Side-chain replacements in a minibinder against the Ada metal binding domain

A tryptophan on a helix, with leucines and an isoleucine nearby, was the landmark of the site studied on the metal binding domain of Ada from Chitinophaga. The site also took in a stretch rich in lysine and arginine. All structures and binding effects described here were computed, not measured.

Target sequence: MWYHRDLHWLQLGRLIHQEKITLGGNQSLKIYGTLSCYSGKRMKNANRVFFADEAEAIRNGYRPCAHCRRAAYLNWKLIAGSK

Starting binder, 94 residues: SVEELRRYARRIERLIKEGDDEALERTVEEMLRVLKSNESFSKEELRTIIRIISSLYELATDKNSYAAIRLARKGGILYERLERASEEEEEENN

Backbone model:
């Protein structure tokens, strides 16, 4: 997991280009989504984190975004509700 | 050309300040298409382009995550090209 506030912009760009970062997240909400997520557009740098993949996001306690990861969110909600 | 990219950069800067996200995102994609279609840049042109993108990234980073991430990705690609070009020159001169 990467904190946006700790990354130089070229380091971020390299990690994204190399597909070492594929997802973003909101640290305070514990929500992960696509790097292009509409609902996270105005998120402050201090709240933004990055993940290599969905498994990493889940291991860190993040749930899928209900907007850009709708199918994953519904599945997550179903599993969470069954407990 | 670098001059065309400077015109895009001025437009993008204005759109960030105005908060017009749809126009901003479209204009960023247009600029990136122009950069992609131009297959040959010198080392100095790459340095200049990276500097331009750096300035736009700083303006965008807390205003529009999409624009910031697209700009960072392009900067990373161009910086790798700059590193590769520099390494090749050193090898040829040694």
């Amino acid at each position: 997991m990467w904190y946006h506030r700790d990354l130089h912009w070229l380091q971020l760009g390299r990690l994204i280009h190399q597909e070492k970062i594929t997802l973003g997240g909101n640290q305070s909400l514990k929500i992960y989504g696509t790097l292009s997520c509409y609902s996270g557009k105005r998120m402050k740098n201090a709240n933004r984190v990055f993940f290599a993949d969905e498994a990493e996001a889940i291991r860190n306690g993040y749930r899928p975004c209900a907007h850009c990861r709708r199918a994953a969110y519904l599945n997550w909600k179903l599993i969470a509700g069954s407990k | 050309s670098v001059e065309e990219l400077r015109r895009y950069a001025r437009r993008i800067e204005r759109l960030i300040k105005e908060g017009d996200d749809e126009a901003l995102e479209r204009t960023v994609e247009e600029m990136l298409r122009v950069l992609k279609s131009n297959e040959s840049f010198s080392k100095e042109e790459l340095r200049t382009i990276i500097r331009i993108i750096s300035s736009l990234y700083e303006l965008a980073t807390d205003k529009n995550s999409y624009a910031a991430i697209r700009l960072a990705r392009k900067g990373g690609i161009l910086y790798e090209r700059l590193e590769r070009a520099s390494e090749e020159e050193e090898e040829e001169n040694n």

Helix 3 of the binder lay against target Trp9, and helix 4 ran along the target surface from Leu10 to Gln18. Helix 2 and the loop between helices 3 and 4 faced the target's basic stretch around Lys41 and Arg42. Each candidate was made from the template, meaning the best design so far, and compared with it.

The E25Y/K63F candidate looked like a step backward in predicted binding. Binder Glu25, on helix 2, had formed a salt bridge with target Lys41, whereas tyrosine found no steady partner. In the loop, phenylalanine rested against target Arg42 but lacked the backbone hydrogen bond made by Lys63. Either loss could have contributed, and the template was kept.

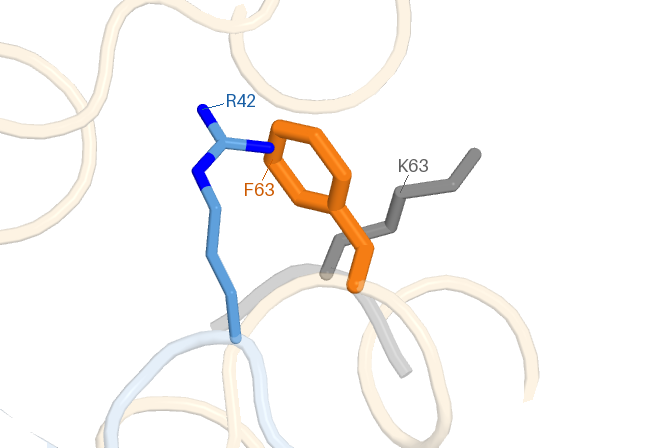
K63F beside target Arg42, with the old side chain in gray, the new one in orange and target residues in blue. Only one of the repeated predictions is pictured each time, with dashes for its possible hydrogen bonds; the text follows the consensus of the predictions, so the two can differ.

Next to the template, S54W/D62Q was predicted to bind far worse. Tryptophan at binder position 54, on helix 3, touched target Trp9 just as serine had, so its bulk gained no new partner. Binder Asp62 had lain against target Lys44 and hydrogen-bonded to the Asn45 backbone, while glutamine merely touched Asn45. The longer side chain may have fitted this loop poorly, although crowding by the tryptophan was also possible.

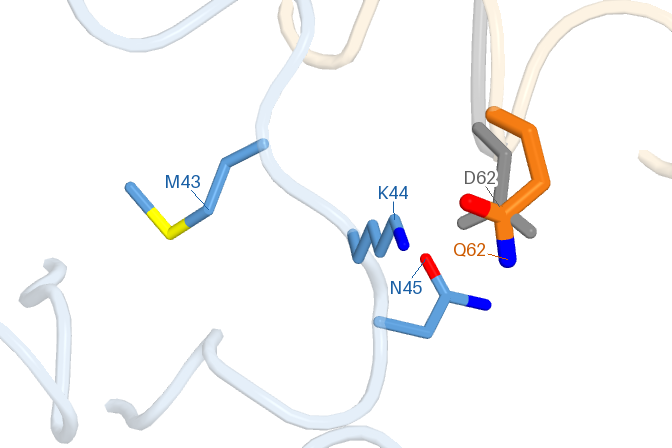
D62Q with target Met43, Lys44 and Asn45.

Swapped into the template, E25M/Y79F left modelled binding about the same and was not adopted. Methionine traded the salt bridge to target Lys41 for simple packing, and phenylalanine on helix 4 met target Leu10 as tyrosine had. Neither the charge of binder Glu25 nor the hydroxyl of Tyr79 appeared essential.

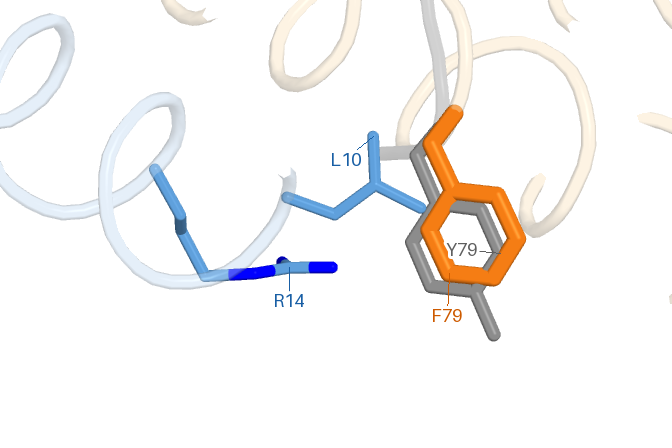
Y79F with target Leu10 and Arg14.

With D62N/Y66I, the binder was predicted to rank above the template. Asparagine, close to aspartate in size, preserved the contacts with target Lys44 and Asn45 and added a backbone hydrogen bond to Lys44. On helix 4, binder Tyr66 had packed only against target Ser36, whereas isoleucine also reached Tyr38 and Lys41. The compact, branched side chain may have settled more closely there, though the two effects could not be separated. This candidate became the template.

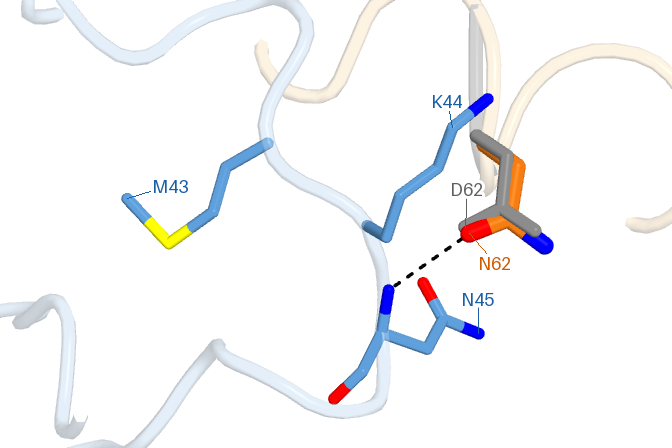
D62N with target Met43, Lys44 and Asn45.

Relative to the new template, E25F/Y57L seemed to strongly disfavor complex formation in the model. Phenylalanine left target Lys41 for Tyr38, and binder Glu22 took over the salt bridge. On helix 3, leucine still touched target Trp9 but could not reproduce the hydrogen bond from Tyr57 to target His4. Binder Ile53 also lost contact with Trp9. Since methionine had been tolerated at position 25, the loss of the tyrosine was the likelier cause.

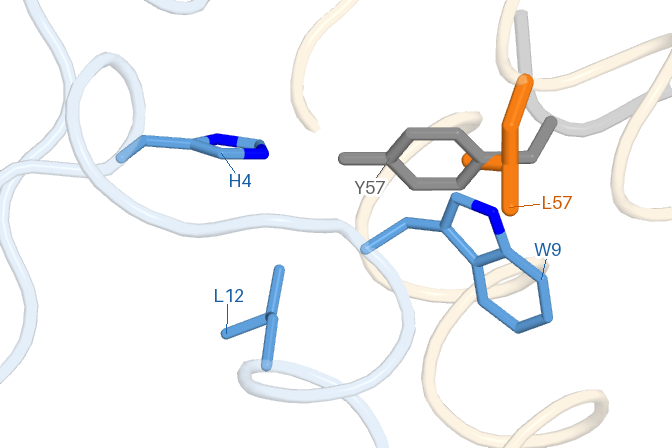
Y57L with target His4, Trp9 and Leu12.

The predicted consequence of N64E/S65Y was weakened binding. Binder position 64, in the loop, only grazed target Lys41 as either asparagine or glutamate. Ser65, at the start of helix 4, had hydrogen-bonded to the backbone of target Gly40 and Lys41. Tyrosine packed against both and against Arg48, but retained only the bond between the two main chains. Binder Asn62 and Ile69 lost packing as well, suggesting that the ring had pushed its neighbors away.

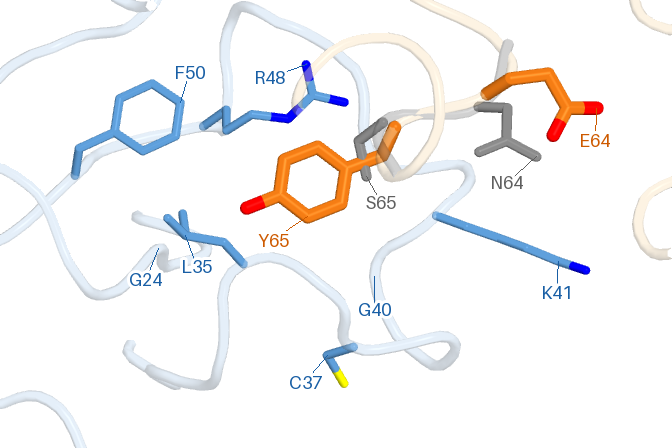
S65Y and N64E with target residues including Gly40, Lys41 and Arg48.

D21N/R73E looked like a large setback in the predictions. Binder Asp21, on helix 2, had formed a salt bridge with target Arg42, and neutral asparagine kept only the packing against Lys41. On helix 4, Arg73 had lain across target Ile16 and His17, while the shorter glutamate reached only Ile16. This candidate alone could not show which loss mattered more.

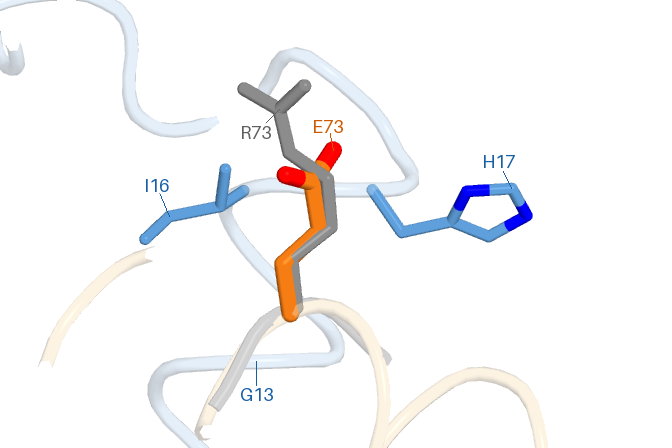
R73E with target Gly13, Ile16 and His17.

Compared with the template, E25I/R73E was predicted to bind about equally well and was not retained. Glu73 again lost target His17, and isoleucine at position 25 moved from target Lys41 to Tyr38. Binder Asp21, however, gained a salt bridge to Lys41. Unless E25I masked a penalty, R73E cost little, which implicated D21N in the preceding decline.

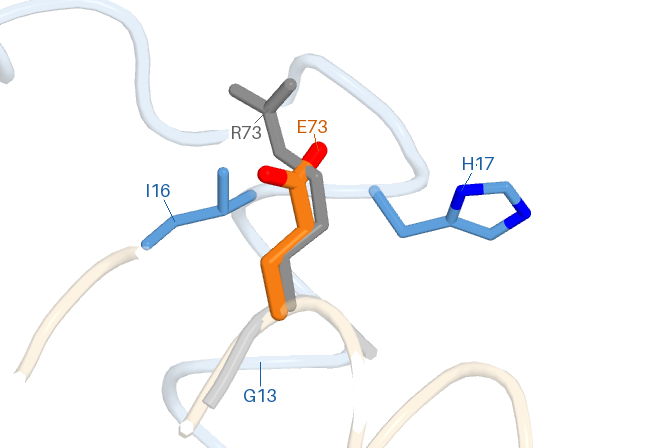
R73E near target Gly13, Ile16 and His17.

Introduced into the template, D21W/E80Q impaired computed binding. Tryptophan leaned on target Arg42 but offered no opposing charge. Binder Glu80, on helix 4, had formed a salt bridge with target Arg14 and a hydrogen bond with Gln18, whereas glutamine only brushed His17. Both replacements removed an acid facing an arginine, a plausible reason for the decline.

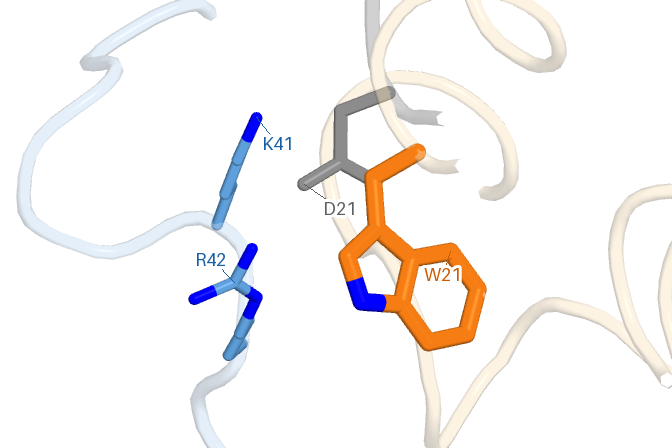
D21W with target Lys41 and Arg42.

With Y57I/E80D, the binder was expected to rank below the template. Aspartate kept the salt bridge to target Arg14 but, being shorter than glutamate, no longer bonded to Gln18. Isoleucine, like leucine before it, touched target Trp9 without bonding to His4, and binder Ile53 again came away from Trp9. The recurrence suggested that Tyr57 helped to seat helix 3.

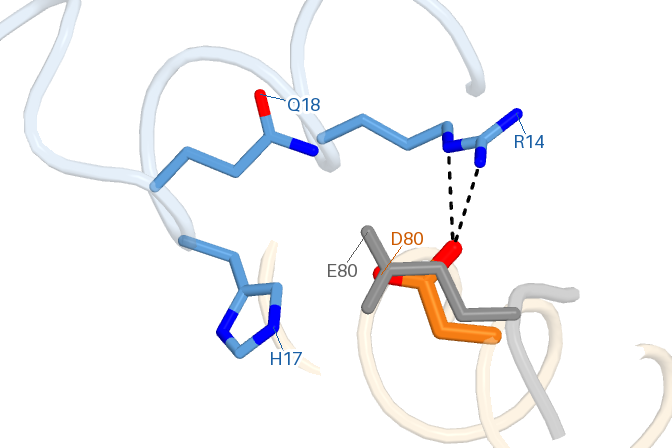
E80D with target Arg14, His17 and Gln18.

I66M/A72I appeared to greatly disfavor the modelled complex. No reliable binding arrangement emerged, so the new contacts could not be assessed. In the template, binder Ile66 had met target Ser36, Tyr38 and Lys41, and Ala72, on helix 4, had sat against target Leu12. A branched side chain may not have fitted where a methyl group did, but the methionine could also have been responsible.

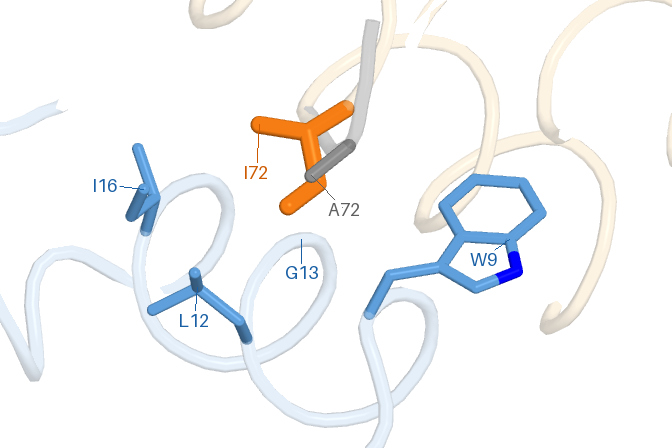
A72I with target Trp9, Leu12, Gly13 and Ile16.

The computed consequence of I69L/G76Y, both on helix 4, was strengthened binding. Binder Ile69 had touched only target Leu35, while leucine, which branches farther from the backbone, also reached Leu12, Ile16 and Phe50. Gly76 had made scant contact, whereas tyrosine lay over target Gly13, Arg14 and His17. Because glycine has no side chain, target Gly13 probably left room for the ring. Binder Arg73 also gained a hydrogen bond to His17, and Asp21 a salt bridge to Lys41, although Glu83 lost its bridge to Arg14. Fuller packing plausibly explained the gain, and both replacements were carried into the template.

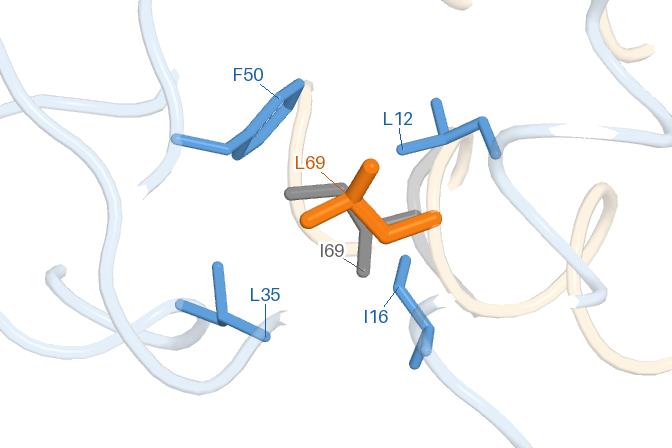
I69L with target Leu12, Ile16, Leu35 and Phe50.

Against this template, L69Y/Y76Q looked like a long step backward in predicted binding. Tyrosine at binder position 69 lost target Leu12, and glutamine at position 76 lost target His17. The salt bridges from binder Asp21 to target Arg42 and from Glu25 to Lys41 also disappeared. A large, polar-tipped ring may have suited the hydrophobic patch poorly, and glutamine lacked a broad face to cover the target helix.

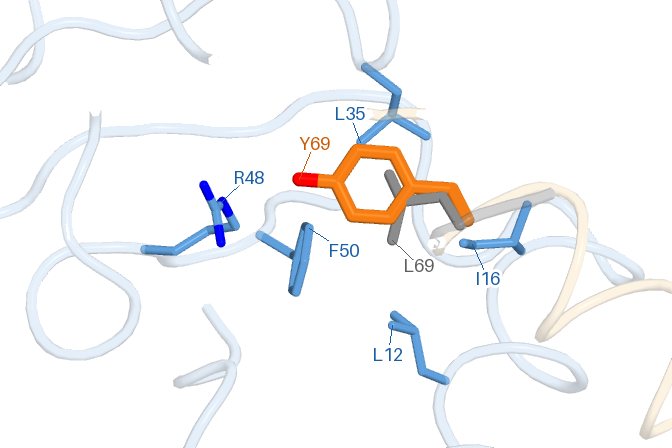
L69Y with target Leu12, Ile16, Leu35, Arg48 and Phe50.

Beside the template, I53M/N64L was modelled as binding far worse. Methionine on helix 3 met target Trp9 as isoleucine had. Leucine turned the marginal loop position into one that packed against target Lys41, Met43 and Arg48, but binder Asp21 lost its hold on Lys41, and Gly19 its backbone hydrogen bond to Arg42. The new packing may have displaced these polar interactions, though a cost from methionine was not excluded.

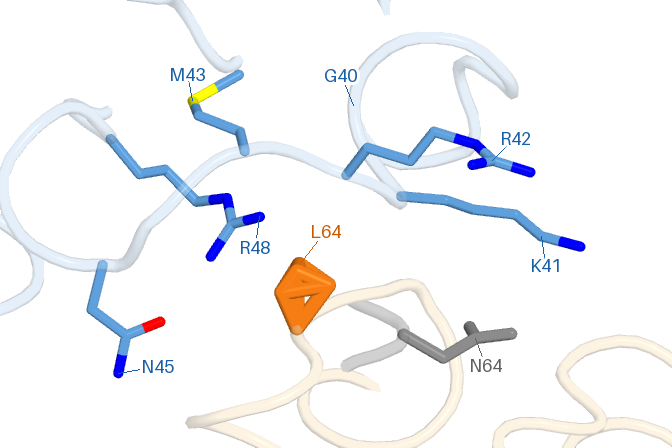
N64L with target residues including Lys41, Met43 and Arg48.

Placed in the template, I53L/S65G did not appreciably alter predicted binding and was not kept. Leucine maintained contact with target Trp9. Glycine gave up the side-chain interactions of binder Ser65 with target Lys41 but preserved the main-chain hydrogen bond. Together with the earlier tyrosine result, this suggested that smallness mattered more here than the hydroxyl.

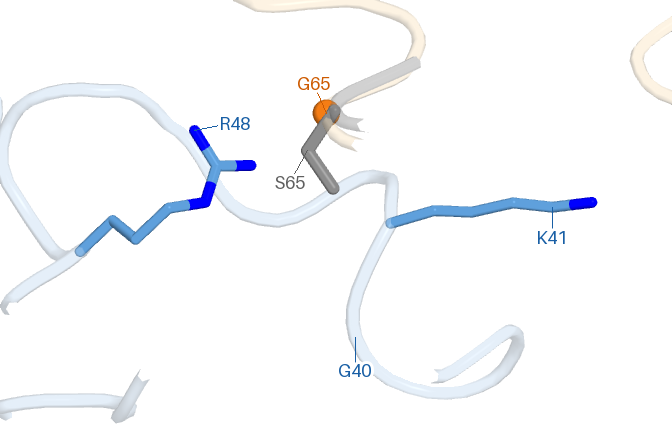
S65G with target Gly40, Lys41 and Arg48.

With I53L/Y79E, the binder was predicted to rank alongside the template, which stayed in place. Leucine again packed against target Trp9, and glutamate still touched target Leu10. Binder position 79 had now accepted both phenylalanine and an acid, as might be expected at the rim of an interface.

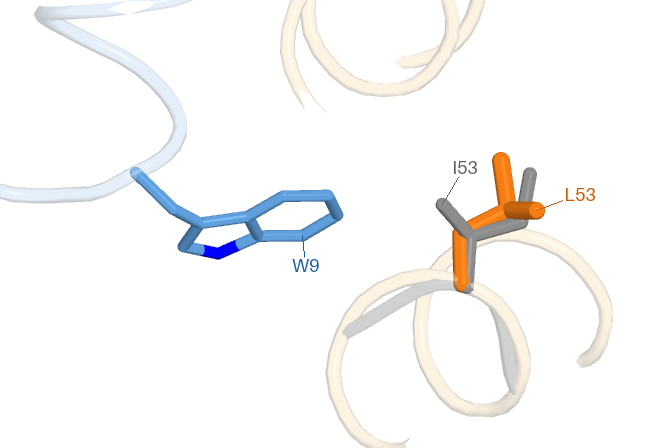
I53L with target Trp9.

Relative to the template, I50L/I53L seemed to leave modelled complex formation unaffected and was not adopted. On helix 3, leucine at position 50 nearly lost the contact that isoleucine had made with target Trp9, while Leu53 retained its own. Binder Ala72 gained contact with Trp9, as in the other I53L candidates. The Ile50 contact therefore appeared to be minor.

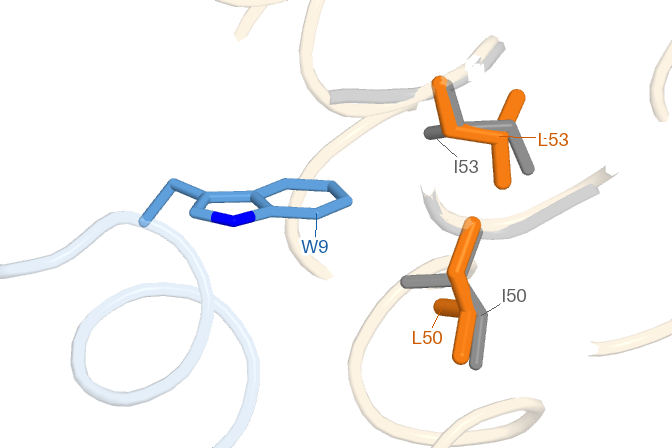
I53L and I50L with target Trp9.

The best design overall carried D62N/Y66I/I69L/G76Y. It was predicted to bind far better than the starting design, and its interface was modelled with confidence.

Final sequence: SVEELRRYARRIERLIKEGDDEALERTVEEMLRVLKSNESFSKEELRTIIRIISSLYELATNKNSIAALRLARKGYILYERLERASEEEEEENN

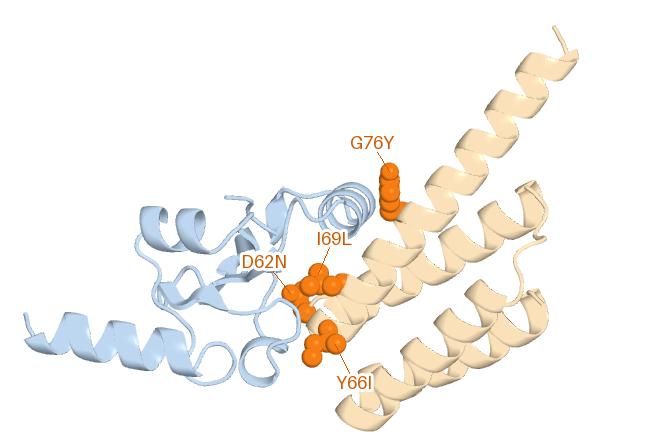
The whole final complex, with the target in pale blue, the binder in pale orange and side chains that differ from the start as orange spheres.

Because replacements were made in pairs, the preferences at single positions remained inferences. The predictions favored a well-packed helix 4, with leucine at binder position 69 against target Leu12, Ile16, Leu35 and Phe50, tyrosine at 76 over target Gly13, Arg14 and His17, and isoleucine at 66 beside target Ser36 and Lys41. On helix 3, they favored tyrosine at 57, covering target Trp9 and bonding to His4, supported by isoleucine or leucine at 53. The target's basic stretch was best met by aspartate at binder position 21, asparagine at 62 and a small residue at 65.

Binder positions 25, 50, 73 and 79 appeared more forgiving, although both candidates with an aromatic ring at 25 declined. Glu80 was best left alone, even though it had no steady contact in the final model. The predictions argued against removing the charge at 21, making 57 aliphatic, lengthening 62 or placing a ring at 69, and more tentatively against added bulk at 54, 64, 65 and 72.